Designing a nanobody against an anti-sigma regulatory factor

The target is an anti-sigma regulatory factor (Ser/Thr protein kinase) from Umezawaea: MRTTHRTRVDLDLDLGKHPAPPLAELRLHIRRTLGTLGADLVEDVELLTTELVSNAYDHGLRPLSARLWYPSHTNYVRIEVDDTNTHALPVVGTSRLGTFRGRGLLMVDRLAHQWGTAVRTWGKTIWAEVPYALA

The starting nanobody, numbered sequentially like the target, is: QLQLVESGGGLVQAGGSMRLSCAASGFAFIFWMGWHRQAPGKQRELVAKIRKGFTTYDDSVKGRFTISRDNTKNTVYLQMNSLKVEDTAVYYCAALASPGEPFSTYWGQGTQVTVSS

Modelled complex:
Amino acid sequence: MRTTHRTRVDLDLDLGKHPAPPLAELRLHIRRTLGTLGADLVEDVELLTTELVSNAYDHGLRPLSARLWYPSHTNYVRIEVDDTNTHALPVVGTSRLGTFRGRGLLMVDRLAHQWGTAVRTWGKTIWAEVPYALA
Amino acid sequence: QLQLVESGGGLVQAGGSMRLSCAASGFAFIFWMGWHRQAPGKQRELVAKIRKGFTTYDDSVKGRFTISRDNTKNTVYLQMNSLKVEDTAVYYCAALASPGEPFSTYWGQGTQVTVSS
Repeated sequence: MRTTHRTRVDLDLDLGKHPAPPLAELRLHIRRTLGTLGADLVEDVELLTTELVSNAYDHGLRPLSARLWYPSHTNYVRIEVDDTNTHALPVVGTSRLGTFRGRGLLMVDRLAHQWGTAVRTWGKTIWAEVPYALA
Repeated sequence: QLQLVESGGGLVQAGGSMRLSCAASGFAFIFWMGWHRQAPGKQRELVAKIRKGFTTYDDSVKGRFTISRDNTKNTVYLQMNSLKVEDTAVYYCAALASPGEPFSTYWGQGTQVTVSS
């Protein structure tokens, strides 16, 4: 069970200031923040962040922020992306009900250890977690 | 503990093809499996990895190498086409896995791939 409060965020980017996804800036910040944890982790986090942020721009109405941190007592990196769209929730995997149509978050489901959505009064947070090996 | 056993290495001429296999045994939750390589005098580097069909490749092998996984046998494959002399290295199977503890990287013993001109 994870702790219910987070006291430090290792990266927090205001997406609302960027009319297009600031992917180059995000990749630079990710490399600076996680570079000592290994190149494989950096690449995975870059891919996840790209998918989550692109989703916020494509389907989130108004992208708000991207956050990244890793608690010192766990071996996971957590990525969170906020947008204002409580209505268009992400879909996962295949359904025999036929309600899903190849959403862009299939890669997040495949690459992340866990991911999910927190719906809020102002919008939603989509989050993903990726494990890494402790040195 | 998780054990990784590679097979399929050997000698091949430049332009040729080779397929490596790696079977995982033991109980662990495997997050990803993949291949690294180490050429003489160089550091070990990622070649390819796979999780739930999502694949990642080093730029030097894109379009020539294909990684795949058979989850029913817990086996990962590396199809290497259009081989170059610079692909010569020891190839190591690797997995990020957890047997109920924090995740760790597990390594095979390696298999030599030699590409001659």

Every structure here is modelled, and every verdict on binding is a prediction from a computed interface score, not a measurement.

What happens when the binder receives G53S and T105S?

Result: Computed binding goes down, so the starting sequence remains the working design. Binder Gly53 has no steady contact, and Thr105 only grazes target Ala133. The variant cannot be placed reliably, and these sparse contacts do not explain the loss.

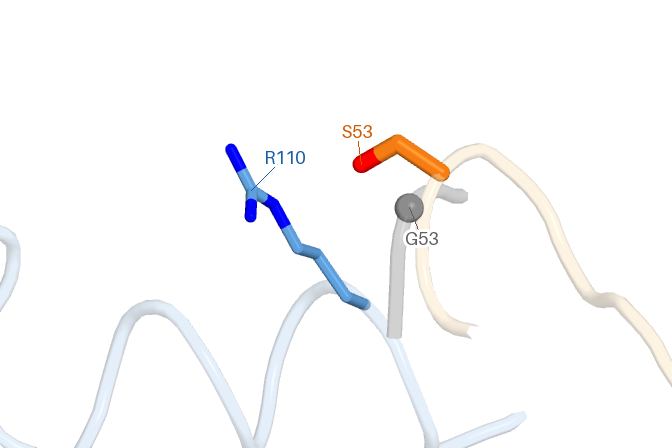
G53S near target Arg110, with the old side chain gray, the new one orange and the target blue. Throughout, dashed lines are the polar contacts of just the one model drawn; the discussion ignores those that don't recur across predictions.

How does the design fare with F29D and S104L?

Result: It is far inferior by the score. Binder Phe29 rests against target His113, while Ser104 brushes target Ala133. Trading an aromatic ring for a small charged group may cost that packing, though no dependable pose emerges to show it.

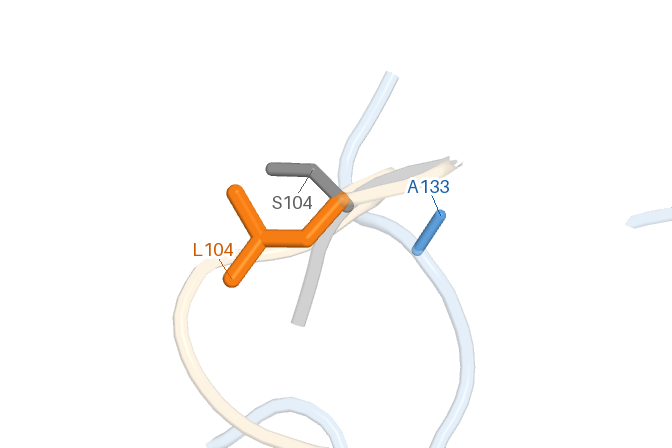
S104L beside target Ala133, with the variant laid onto the earlier pose.

What do F31Y and L96S do?

Result: They are expected to reduce affinity greatly. Binder Phe31 lies against target His113, Val130 and Pro131, and binder Leu96 against target Pro131, Tyr132 and Ala133. The new arrangement is uncertain, but both replacements add a hydroxyl, which may suit this largely nonpolar patch poorly.

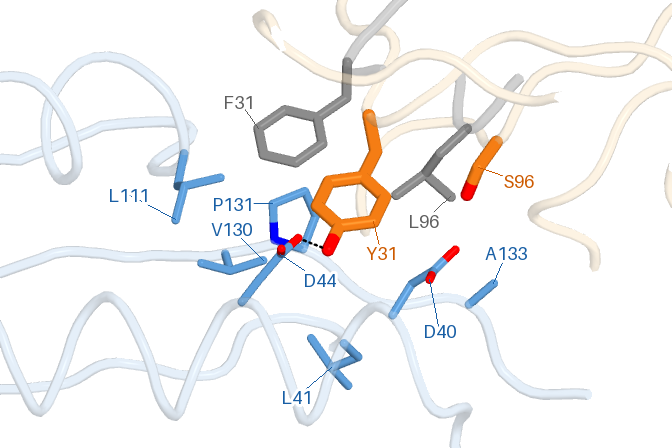
F31Y and L96S among target residues including Val130, Pro131 and Ala133.

Where does a step pairing F29N with F103P lead?

Result: Computed binding falls. The binder gives up the Phe29 ring on target His113 and the Phe103 ring on target Tyr76 and Pro131. Proline may also reshape the CDR3 loop, although the variant's position is unresolved.

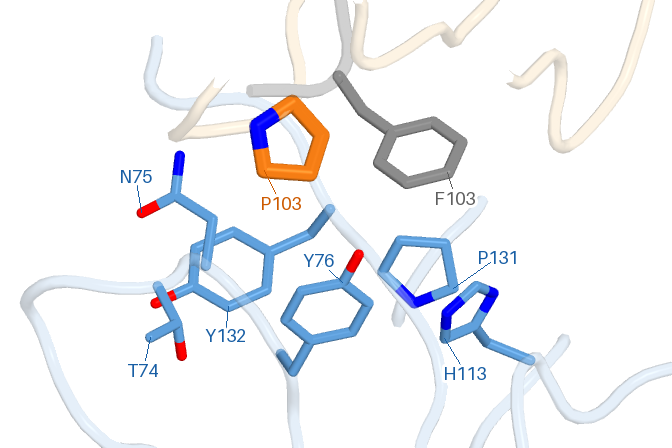
F103P near target Asn75, Tyr76, His113 and Pro131.

What about F29H with R51Y?

Result: The pair is much inferior by the score. Binder Arg51 hydrogen-bonds to the backbone of target Arg110 and Ala112, which a rigid tyrosine probably cannot reproduce. With no trustworthy pose, altered packing between binder position 29 and target His113 is also a possible cause.

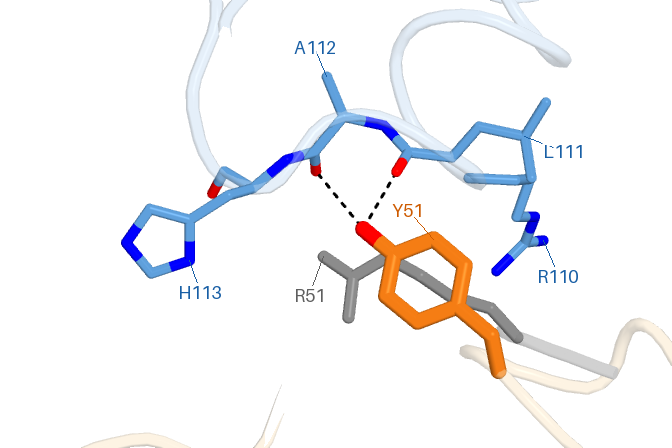
R51Y alongside target Arg110, Leu111, Ala112 and His113.

How do K49R and T56S, both in CDR2, affect the binder?

Result: Computed binding goes up, and this becomes the working design. Binder Lys49 only skims target Asp40 and Asp44, whereas Arg49 packs against Asp40 and forms salt bridges with target Glu43 and Asp44. Binder Ser56 hydrogen-bonds to that Glu43, where Thr56 had no lasting contact. Arginine's broad charged tip plausibly helps it span neighbouring acids, but this step does not separate the two replacements.

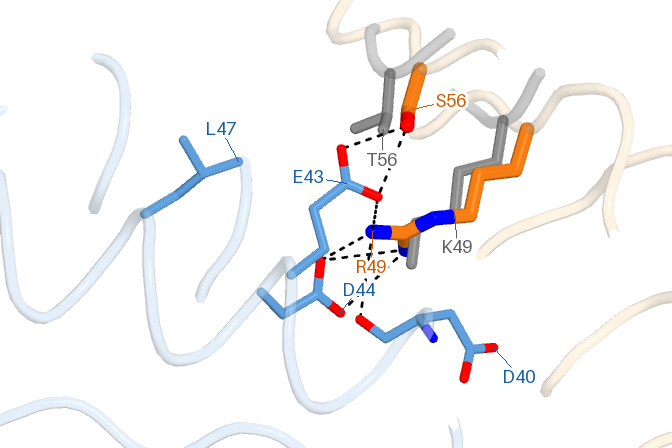
K49R and T56S facing target Asp40, Glu43, Asp44 and Leu47.

What follows from F29L and F103V?

Result: Predicted affinity drops sharply. In the working design, binder Phe29 meets target His113 and binder Phe103 meets target Pro131. The variant cannot be positioned with confidence. Both new side chains are nonpolar, suggesting that size or flatness also matters at one or both sites.

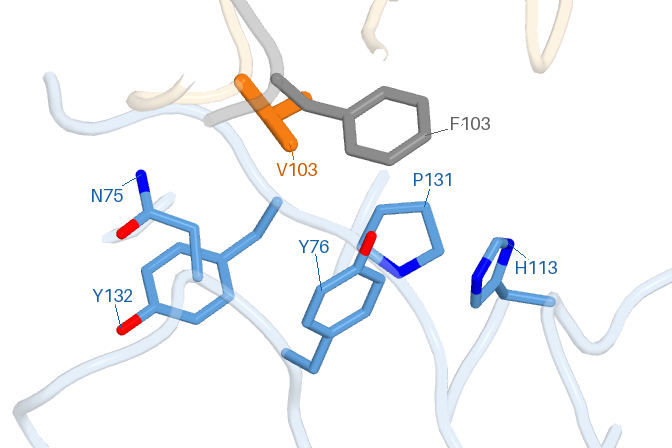
F103V near target Tyr76, His113 and Pro131.

How does the design respond to W32S and T105R?

Result: It is superior by the score, and both replacements are carried forward. Binder Trp32 grazes target Asp40, while Ser32 holds no steady contact. Binder Arg105 exchanges threonine's faint touch on target Ala133 for a salt bridge with Asp40, a likely source of the gain, though it is not tested alone. Elsewhere, binder Arg51 gains packing on target Leu111, and binder Phe31 loses it on target Ala112.

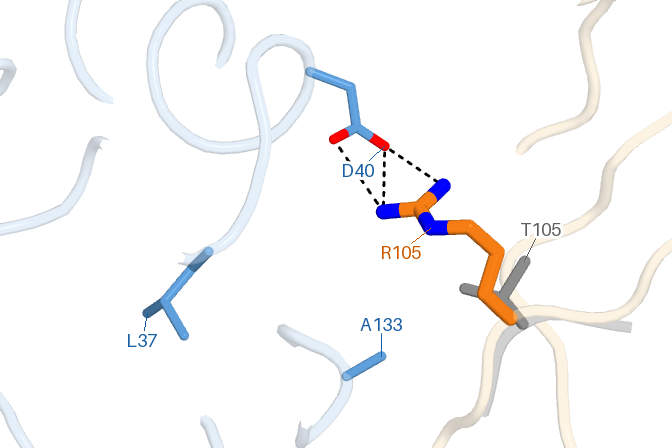
T105R with target Leu37, Asp40 and Ala133.

What is the effect of R49K and R51N?

Result: Computed binding goes down steeply. Binder Arg49 bridges target Glu43 and Asp44, and binder Arg51 bonds to the target backbone. The new contacts are uncertain, but lysine offers fewer hydrogen-bond donors and asparagine has less reach, so both attachments may suffer.

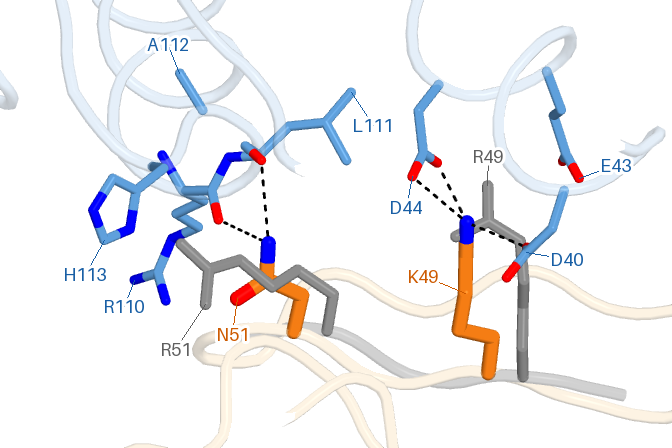
R49K and R51N near target Glu43, Asp44, Arg110 and Ala112.

What if R49K comes with R105T instead?

Result: This is expected to reduce affinity substantially. Binder Lys49 forms a salt bridge with target Asp40 in place of those with Glu43 and Asp44, while binder Thr105 merely brushes target Ala133. Binder Arg51 leaves its backbone bonds and target Leu111 to pair with Asp44. New contacts from binder Leu96 to target Tyr132 and from binder Phe103 to target Asn75 apparently do not compensate.

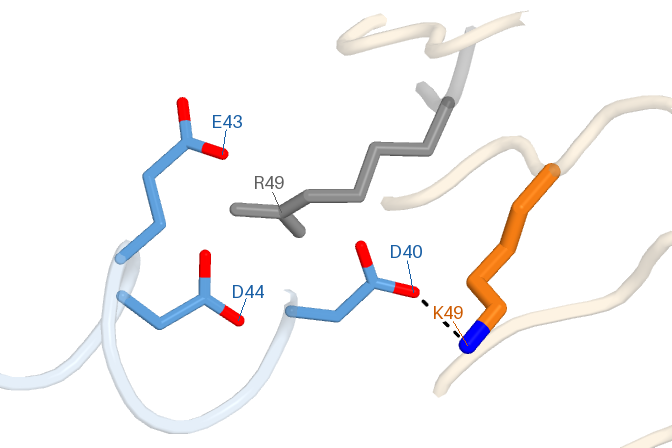
R49K opposite target Asp40, Glu43 and Asp44.

And how does R49K fare alongside S56T?

Result: The variant is inferior by the score. Binder Lys49 still packs against target Asp40, bonds to its backbone and pairs with target Asp44, but the bridge to target Glu43 is gone. Binder Thr56 hardly reaches Glu43, so losing both links to this acid is a likely explanation.

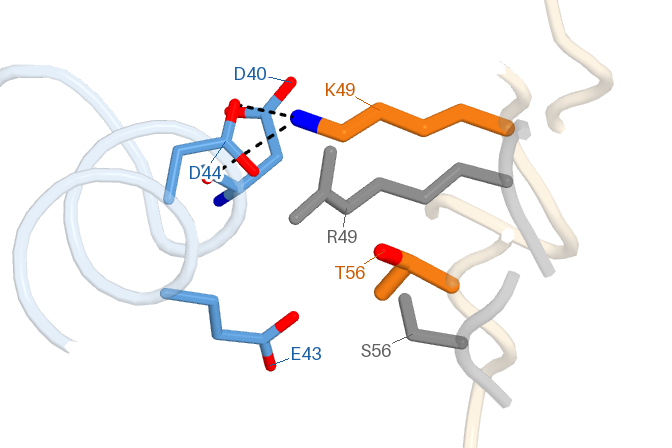
R49K and S56T beside target Asp40, Glu43 and Asp44.

What comes of L96F and F103Y in CDR3?

Result: Computed binding falls a long way. Binder Leu96 sits on target Pro131 and Ala133, and binder Phe103 on target Tyr76, His113 and Pro131. Both replacements are larger and may crowd this patch, though there is no reliable pose to confirm it.

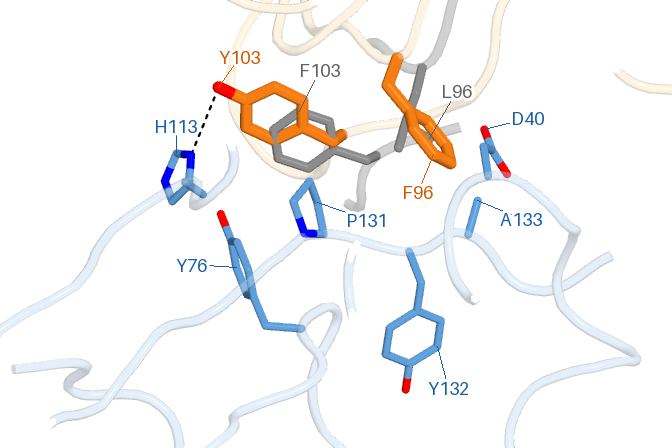
L96F and F103Y around target Tyr76, His113, Pro131 and Ala133.

How does a step with R49K and F103W turn out?

Result: A large loss of affinity is predicted. The variant's placement is unclear. Lysine at binder position 49 may again miss target Glu43, and tryptophan may be too bulky for the space by target Tyr76 and Pro131.

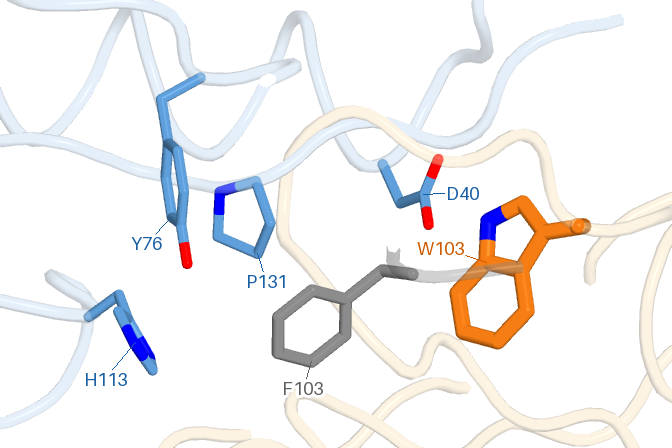
F103W laid onto the earlier pose, near target Tyr76, His113 and Pro131.

What happens with R49Y and K52L?

Result: The design is far inferior by the score. Two positive binder residues go: Arg49, which pairs with the target's acids, and Lys52, which leans on target Arg110. No firm pose emerges, but neutral tyrosine cannot form salt bridges, which probably contributes.

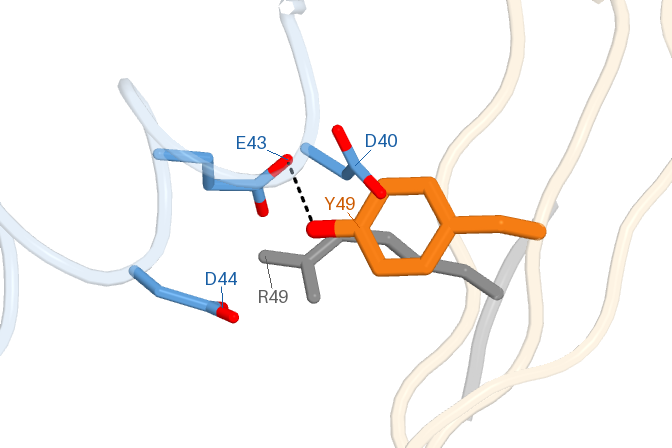
R49Y next to target Asp40, Glu43 and Asp44.

Where do R49S and S56H leave the binder?

Result: Computed binding goes down greatly. Binder Arg49 and Ser56 both hold target Glu43. The variant's contacts are unresolved, but serine seems too short to stand in for arginine, and histidine may not fit where a small hydroxyl does.

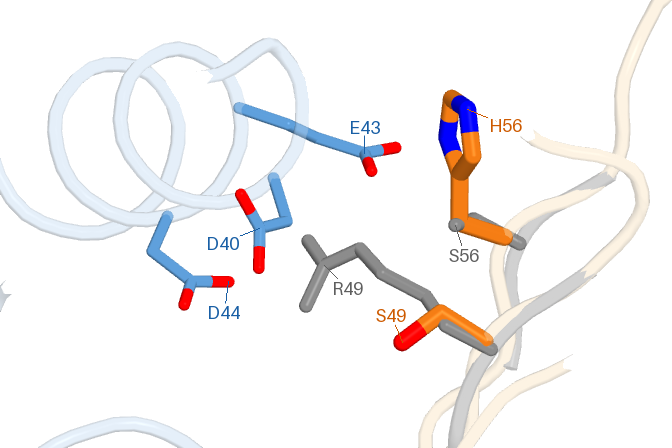
R49S and S56H laid onto the earlier pose, with target Asp40, Glu43 and Asp44.

What do G53D and P99S bring?

Result: They are expected to enhance affinity, and both join the working design. Binder Gly53 by now lightly touches target Arg110, whereas Asp53 makes a salt bridge and a backbone hydrogen bond with it. Binder Leu96 also picks up target Tyr132. Neither proline nor serine at binder position 99 contacts the target steadily, so charge pairing is the likelier cause, although an effect on the loop remains possible.

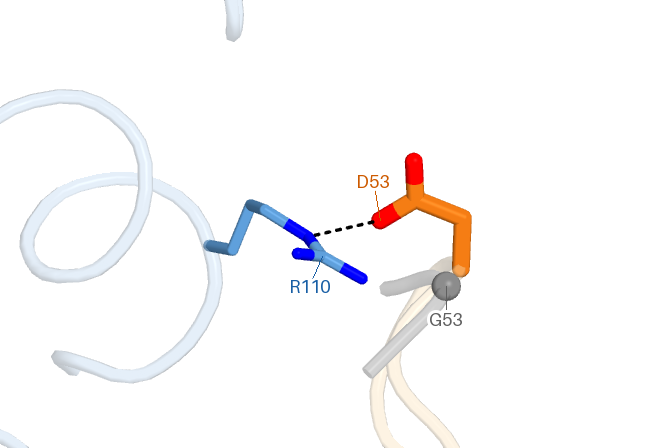
G53D beside target Arg110.

The best design overall carries W32S, K49R, G53D, T56S, P99S and T105R. It is far superior to the start by the score, and its interface is predicted with moderate confidence.

Its sequence is: QLQLVESGGGLVQAGGSMRLSCAASGFAFIFSMGWHRQAPGKQRELVARIRKDFTSYDDSVKGRFTISRDNTKNTVYLQMNSLKVEDTAVYYCAALASSGEPFSRYWGQGTQVTVSS

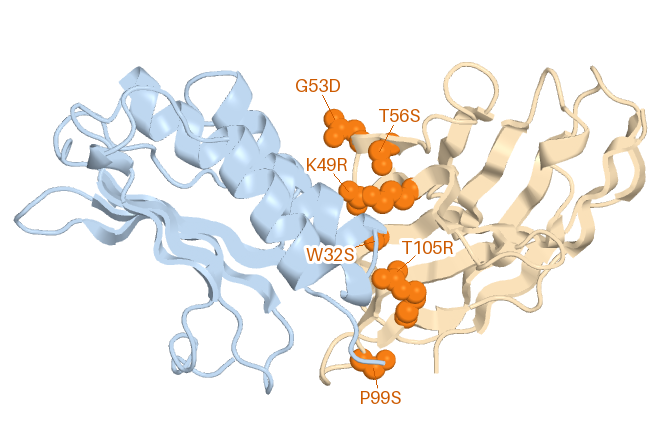
The final complex, with the target pale blue, the binder pale orange and side chains that differ from the start as orange spheres.

The predictions favor a binder that answers the target's acidic helix, at Asp40, Glu43 and Asp44, with arginines at binder positions 49 and 105 and a small serine at 56. Around target Arg110, they favor binder Arg51 for backbone bonding and Asp53 for its opposite charge, with Lys52 reaching the backbone of target Asp109. Binder Phe29, Phe31, Leu96 and Phe103 cover the patch around target His113 and Pro131. Binder Phe54, against target Leu47, Met107, Arg110 and Leu111, and binder Leu46, against target Ala39 and Asp40, add packing that no step tests.

Because replacements come in pairs, the cautions for single positions are inferences. The predictions argue against exchanging the binder's contacting arginines, even for lysine at 49, and against making its residues on the Pro131 patch smaller, bulkier or more polar.